The target is large ribosomal subunit protein eL31: MSASDFEERVVTIPLRDARAEPNHKRADKAMILIREHLAKHFSVDEDAVRLDPSINEAAWARGRANTPSKIRVRAARFEEEGEAIVEAETAE

The starting nanobody, numbered sequentially along its chain: QLQLVESGGGLVQPGGSLRLSCEASGFTFSESVMGWYRQAPGKQRELVAFIMVRGTTYYADSVKGRFTISRDNAKNTVYLQMNSLRPEDTAIYYCATDQPDDGNDGTNKMYWGKGTPVTVSS

Predicted starting complex, target first:
Amino acid sequence: MSASDFEERVVTIPLRDARAEPNHKRADKAMILIREHLAKHFSVDEDAVRLDPSINEAAWARGRANTPSKIRVRAARFEEEGEAIVEAETAE
Amino acid sequence: QLQLVESGGGLVQPGGSLRLSCEASGFTFSESVMGWYRQAPGKQRELVAFIMVRGTTYYADSVKGRFTISRDNAKNTVYLQMNSLRPEDTAIYYCATDQPDDGNDGTNKMYWGKGTPVTVSS
């Protein structure tokens, strides 16, 4: 696989630690967990993970109190100017 | 059995426009990230743009604002609208997708079309 090729994966990310937060903090925690999981999965820095708004929308789909226990995310890893970047959107 | 067939390339003057098409088969197009790459003579192949399943897009800096990637899942087709073309856009343009290798393996590989040549010249 060439360094310039993009790599696509669908990843299931557990979110139960976000559900332990107070209602008003759950969406923020969910986004942190998603970013951390993708960064580890693709071996990139967390600041190299770009999350499409669809992921945040999916985390809040049932309201702030009903964060899902997990979320499916489609992610593409590629290189931009020699740096590894991940773009992600919901796979729901 | 996976096939990617590009069309729409040709000779065009600077400032002109072309629309490239890529018809796909042999995989689930509607659930796949699709990309366009290009390769100029003597240079390495480079990523131009990709489009994800929900419409998230990426563009190389050299083409932002001039090129637009889009998809039509009913036709299993991805497009590249190229406007304000410049001589440095001259290249063979390739459609690409990342799909499972052989179907039995946990690994993926990039599949490529044969390419469609674009020449931007006076």

All structures and binding effects here were predicted computationally, not measured.

## Trial 1: Gly106

The starting nanobody was the first template, the design to beat. Mutating glycine 106 to aspartate changed a CDR3 residue with no lasting target contact, and shifted predicted binding unfavorably. Asp106 found no partner either, and binder Thr56 lost a backbone hydrogen bond to target Glu89, though nothing local explained why.

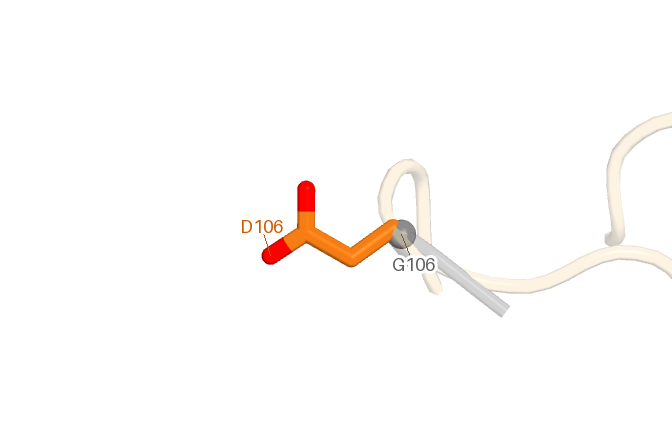
Glycine 106 to aspartate, with the old residue gray and the new orange; target residues, blue in close-ups, are too distant to appear. Only one of the repeated predictions is pictured each time, with dashes for its possible hydrogen bonds; the description keeps to bonds found in a majority of the models.

## Trial 2: Ser32 and Val33

In CDR1, serine 32 went to aspartate and valine 33 to leucine. Ser32 had grazed target Glu8, while Val33 packed against target Phe6 and Glu8. The computed verdict was destabilizing. Leu33 lost valine's backbone hydrogen bond to Glu8, and Asp32 brought a like charge near that glutamate; either could have been responsible.

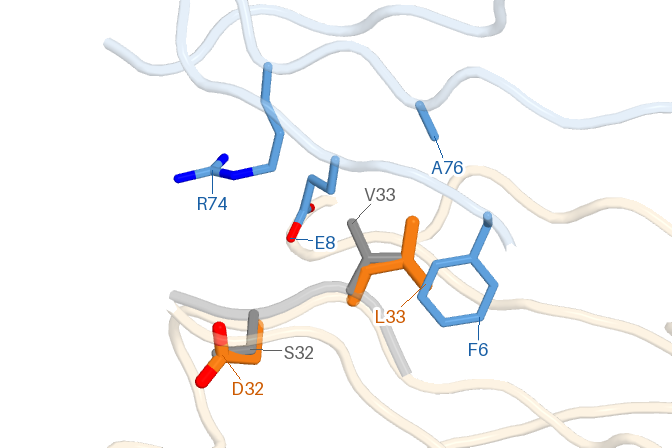
Valine 33 to leucine and serine 32 to aspartate, with target Phe6, Glu8, Arg74 and Ala76.

## Trial 3: Met110

Methionine 110, resting against target Asp5 and Phe6 from CDR3, was mutated to lysine. Predicted engagement was roughly preserved, and the template stayed. Lys110 made a salt bridge with Asp5 and hydrogen-bonded to the Phe6 backbone, perhaps an even trade for the lost packing.

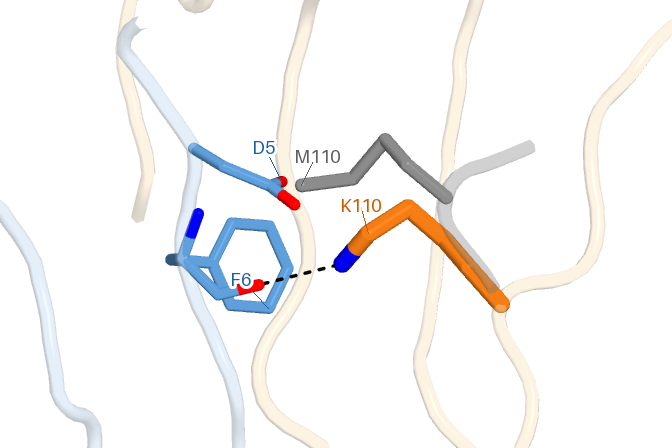
Methionine 110 to lysine, with target Asp5 and Phe6.

## Trial 4: Gly55 and Gly106

Glycine 55 to arginine, at a CDR2 position skimming target Glu89, accompanied glycine 106 to leucine, at the unengaged CDR3 site. Together they shifted modelled binding unfavorably. Neither side chain gained a firm contact, so the cause was unclear, although replacing glycine can restrict a loop.

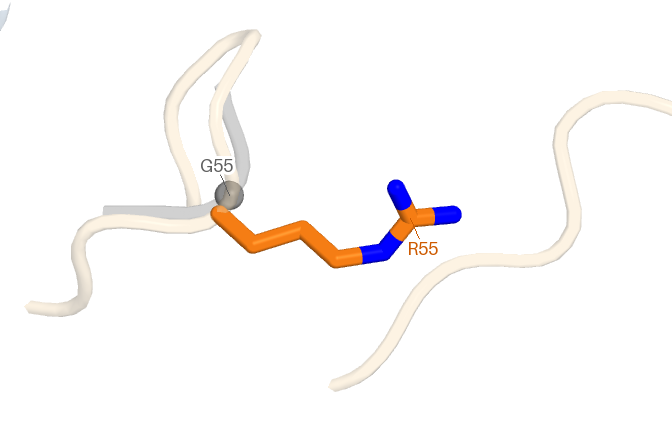
Glycine 55 to arginine, with no target residue near enough to draw.

## Trial 5: Ser32, Thr56 and Asp98

This trial combined serine 32 to tyrosine, threonine 56 to valine and aspartate 98 to glutamate. Ser32 lay near target Glu8, CDR2's Thr56 hydrogen-bonded to target Asp52 and Glu89, and CDR3's Asp98 contacted target Phe6 and the Glu8 backbone. The predicted effect was strongly destabilizing. No reliable complex emerged, leaving the missing threonine hydroxyl only one suspect among several.

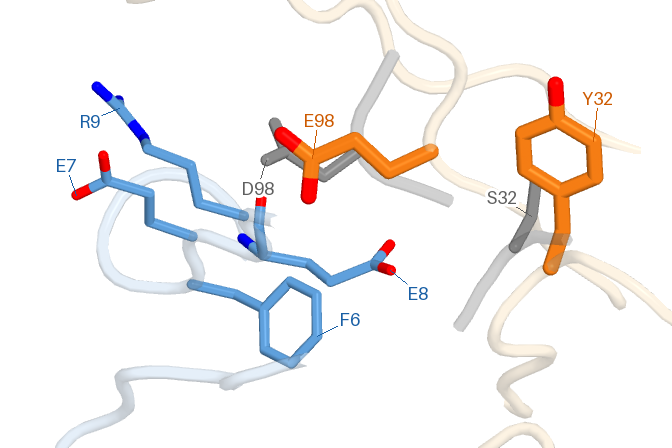
Aspartate 98 to glutamate and serine 32 to tyrosine, with target Phe6 through Arg9.

## Trial 6: Thr56 and Met110

Threonine 56 to histidine and methionine 110 to valine altered the partners of target Asp52 and Glu89, and of Asp5 and Phe6, respectively. Expected engagement was impaired. His56 bonded to target Asp52 and Glu87 but released Glu89, while Val110 touched only target Ser4. Either exchange may have been costly.

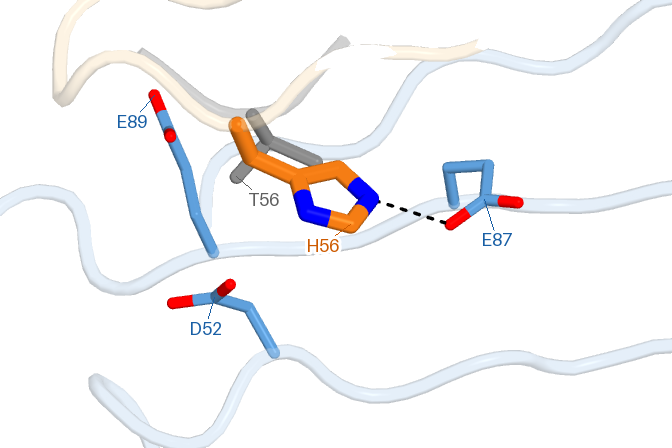
Threonine 56 to histidine, with target Asp52, Glu87 and Glu89.

## Trial 7: Met52 and Thr97

Methionine 52 went to asparagine in CDR2, and threonine 97 to isoleucine in CDR3. Met52 had lain across target Arg74, Ala75, Glu87 and Glu89, whereas Thr97 hardly reached target Phe6. Predicted binding fell sharply, with no dependable binding geometry. A short polar amide probably could not replace methionine's packing, but that mutation was never isolated.

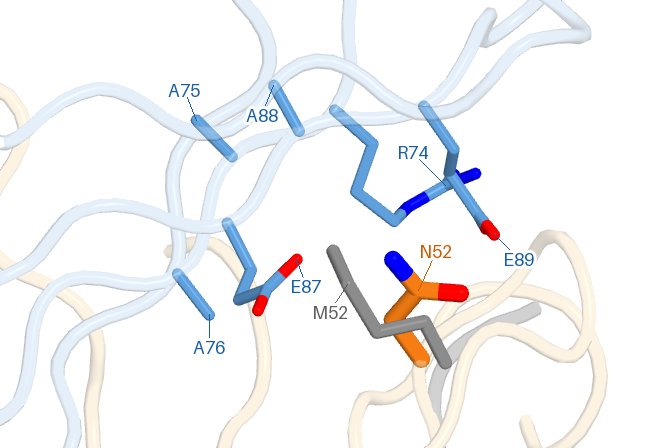
Methionine 52 to asparagine, overlaid on the earlier pose, with target Arg74 to Ala76 and Glu87 to Glu89.

## Trial 8: Thr56

Threonine 56, the hydrogen-bonding partner of target Asp52 and Glu89, was mutated to lysine alone. The computed verdict was severely destabilizing, and the binder could not be placed with confidence. Lysine suits acidic neighbors in principle, but this site seemed to need threonine's compact shape and hydroxyl.

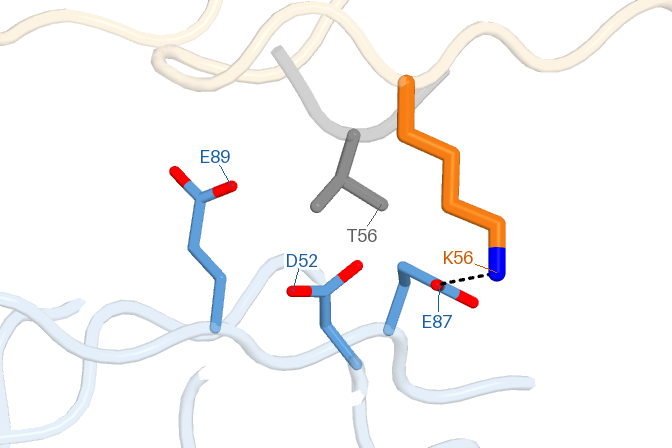
Threonine 56 to lysine, with target Asp52, Glu87 and Glu89.

## Trial 9: Tyr58

Tyrosine 58, a CDR2 residue leaning on target Phe78 and Glu80, was changed to arginine. Modelled engagement weakened. Arg58 still touched Phe78 and formed salt bridges with target Glu80 and Glu87, suggesting that charge pairs, which must compete with water, were worth less here than the aromatic ring.

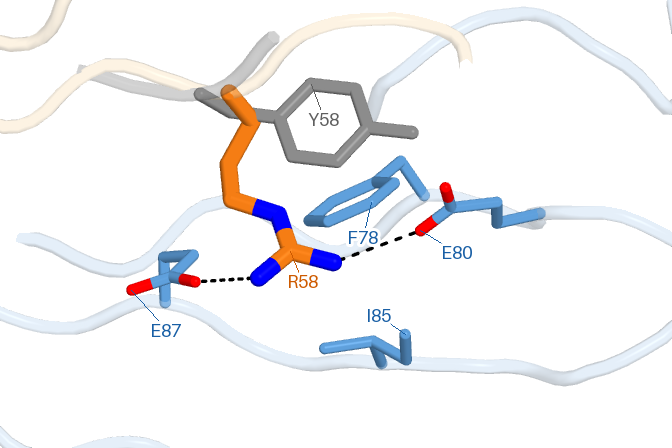
Tyrosine 58 to arginine, with target Phe78, Glu80, Ile85 and Glu87.

## Trial 10: Gly35, Arg54 and Asn108

The mutations were glycine 35 to tyrosine, arginine 54 to lysine and asparagine 108 to aspartate, one per CDR. Arg54 had held target Glu89 and Thr90; Gly35 only brushed target Phe6, and Asn108 target Glu8 and Arg9. Predicted binding shifted very unfavorably. Without a trustworthy complex, no single mutation could be blamed.

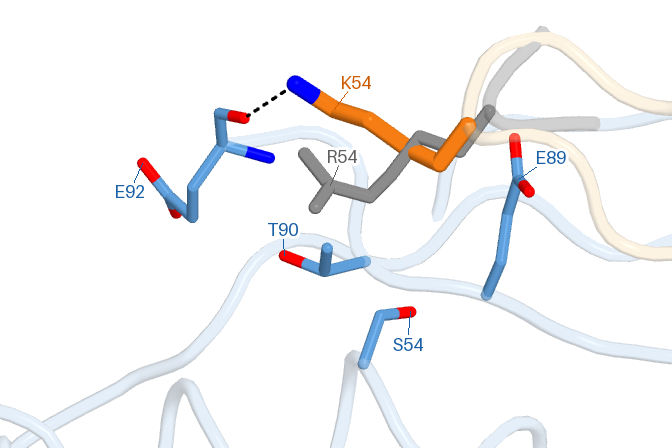
Arginine 54 to lysine, with target Ser54, Glu89, Thr90 and Glu92.

## Trial 11: Met110

Methionine 110 to phenylalanine revisited the contact with target Asp5 and Phe6. The predicted effect was stabilizing, and this variant became the template. Phe110 kept the same partners, so its rigid ring plausibly fitted them more snugly. Binder Asn108 also gained a hydrogen bond to the target's Glu8 backbone.

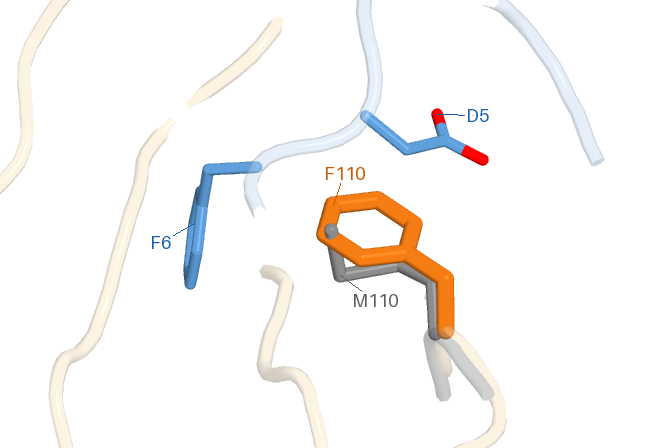
Methionine 110 to phenylalanine, with target Asp5 and Phe6.

## Trial 12: Val33 and Asn108

Valine 33 went to threonine and asparagine 108 to phenylalanine. In the template, Val33 touched target Phe6, Glu8 and Arg74, and Asn108 contacted target Arg9 and the Glu8 backbone. Expected engagement was enhanced, and both mutations were carried forward. Thr33 added a hydrogen bond to Glu8 while keeping valine's shape, and Phe108 lay against Arg9 without asparagine's hydrogen bond. Either could have supplied the gain.

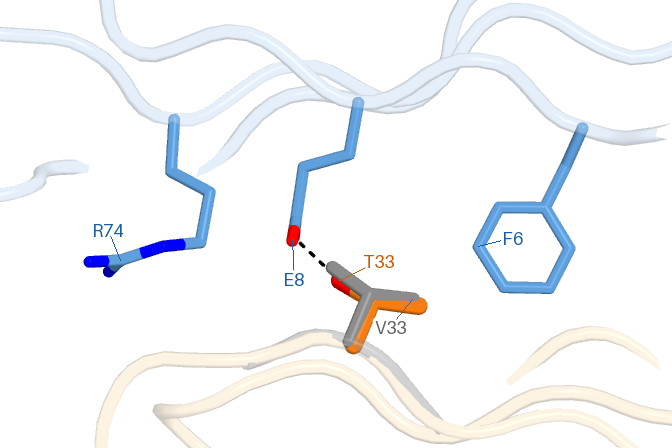
Valine 33 to threonine, with target Phe6, Glu8 and Arg74.

## Trial 13: Asp98

Aspartate 98, which now formed a salt bridge with target Arg9, was mutated to asparagine. Placed in the template, this lowered predicted binding. Asn98 retained the contacts with target Phe6 and the Glu8 backbone, pointing to the lost charge pair as the likely cost.

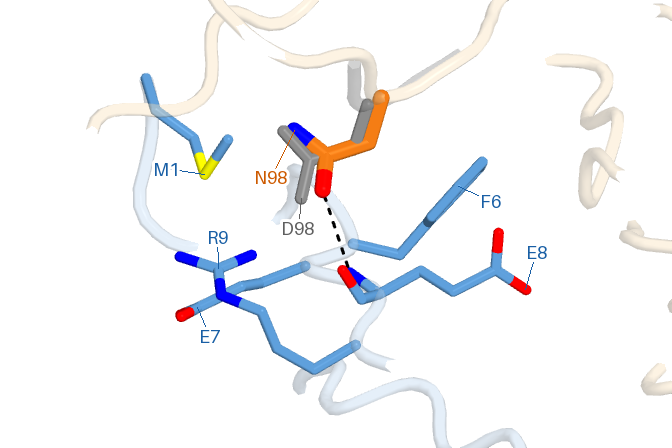
Aspartate 98 to asparagine, with target Met1 and Phe6 through Arg9.

## Trial 14: Asp98

Aspartate 98 to leucine replaced the same partner of target Phe6, Glu8 and Arg9. The modelled verdict was strongly destabilizing. Leu98 packed against Phe6 and Glu8 but made neither the salt bridge nor the hydrogen bond, and binder Thr33 lost contacts too, which may explain why leucine fared worse than asparagine.

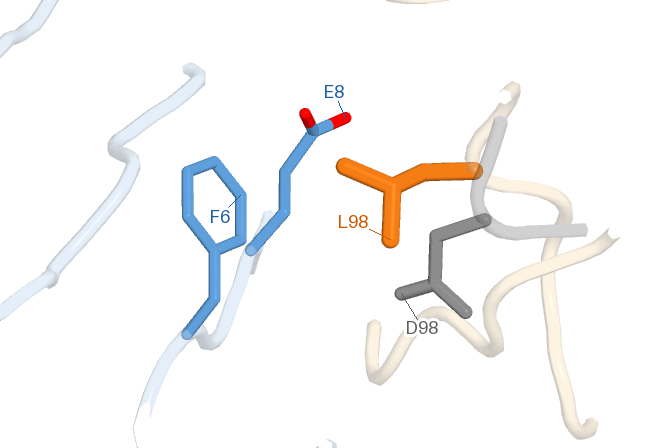
Aspartate 98 to leucine, with the old binder overlaid on the new pose beside target Phe6 and Glu8.

## Trial 15: Tyr58

Tyrosine 58, packed against target Phe78 and now hydrogen-bonded to target Glu80, was changed to lysine. Predicted engagement was impaired. Lys58 touched Phe78 and paired with Glu80, but as with arginine, a salt bridge apparently did not make up for the phenol ring.

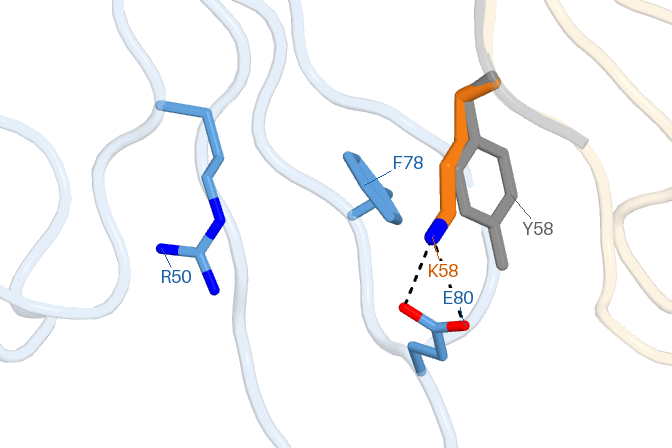
Tyrosine 58 to lysine, with target Arg50, Phe78 and Glu80.

## Trial 16: Thr33 and Tyr58

Threonine 33 to isoleucine and tyrosine 58 to histidine changed residues hydrogen-bonded to target Glu8 and Glu80, respectively. Computed binding dropped steeply. Both new side chains still packed against the target, but those bonds disappeared, as did binder Asp98's salt bridge to target Arg9. The polar losses probably added up.

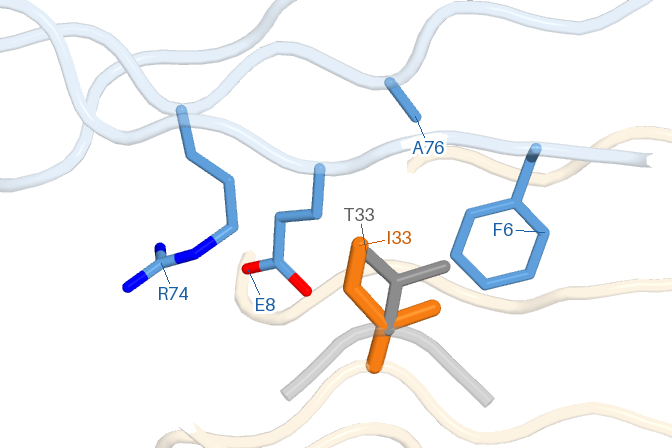
Threonine 33 to isoleucine, with target Phe6, Glu8, Arg74 and Ala76.

## Trial 17: Phe50, Gly106 and Phe110

This trial combined phenylalanine 50 to valine, glycine 106 to aspartate and phenylalanine 110 to lysine. CDR2's Phe50 had covered target Ala76, Phe78 and Glu87, Phe110 touched target Asp5 and Phe6, and Gly106 had no stable partner. The predicted verdict was stabilizing, and all three entered the template.

Val50 packed against target Phe6 and Phe78, Asp106 made backbone hydrogen bonds with target Arg9 and Val10, and Lys110 bonded to the Phe6 backbone. Alone in the starting design, Asp106 had been unfavorable and Lys110 neutral, so the gain may have depended on a rearranged interface.

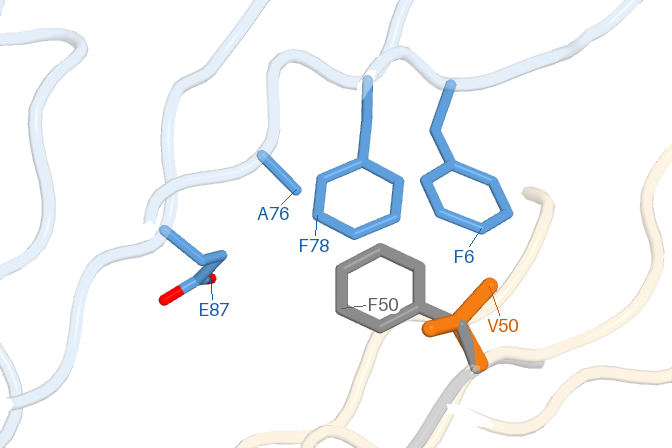
Phenylalanine 50 to valine, with target Phe6, Ala76, Phe78 and Glu87.

## Trial 18: Arg54 and Asp98

Arginine 54 went to leucine and aspartate 98 to glutamine. Arg54 had contacted target Glu89, Thr90 and the Glu92 backbone; Asp98, no longer paired with target Arg9, sat against target Phe6 and Glu8. Expected engagement was about the same, so the template stayed. Leu54 lost only the Glu92 bond, and Gln98 kept its packing while removing a like charge beside Glu8, possibly offsetting that loss.

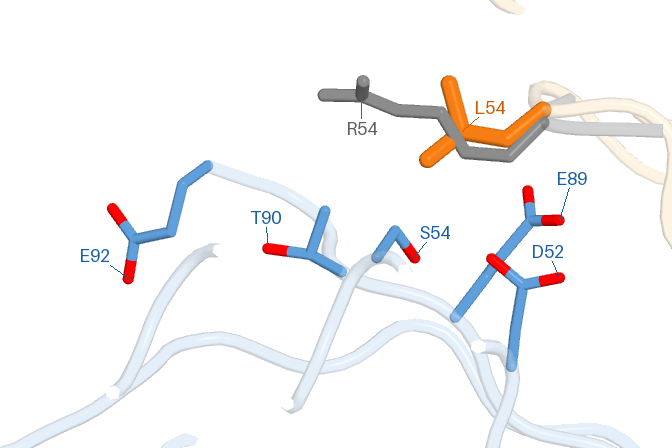
Arginine 54 to leucine, with target Asp52, Ser54, Glu89, Thr90 and Glu92.

## What the predictions favored

The best design came from trial 17, with far better predicted binding than the start. It carried Thr33, Val50, Asp106, Phe108 and Lys110: QLQLVESGGGLVQPGGSLRLSCEASGFTFSESTMGWYRQAPGKQRELVAVIMVRGTTYYADSVKGRFTISRDNAKNTVYLQMNSLRPEDTAIYYCATDQPDDGNDDTFKKYWGKGTPVTVSS

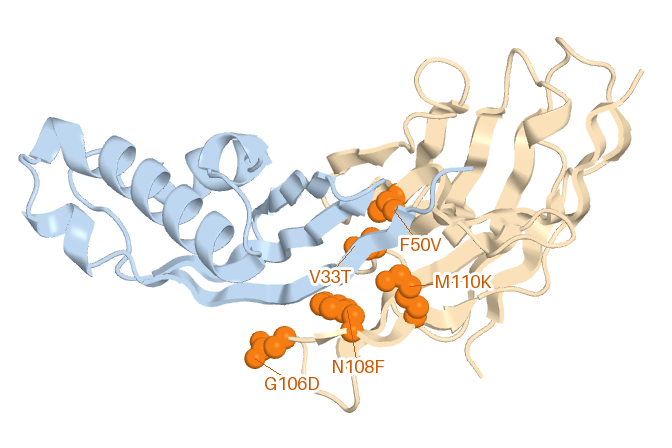
The final complex, target pale blue and binder pale orange, with side chains changed from the start as orange spheres.

The predictions favored enclosing the target's aromatic residues: binder Thr33, Tyr37, Leu47, Val50 and Lys110 around Phe6, and Leu47, Val50 and Tyr58 around Phe78. Binder Met52 spanned target Arg74 to Ala76, while in CDR3, Asp105 paired with target Arg72, and Asp106 and Phe108 lay along target Arg9 and Val10.

Toward the target's Glu8, Glu89 and Glu80, they favored hydroxyls: threonine at binder positions 33 and 56, and tyrosine at 58. Position 98 preferred aspartate while it could reach Arg9, and 110 accepted phenylalanine or lysine, depending on context. The changes to avoid were positive charges at 56 or 58, despite their acidic neighbors, and leucine at 98. Larger hydrophobic residues at 33 and a short polar one at 52 also looked unfavorable, though they were tried only alongside other mutations.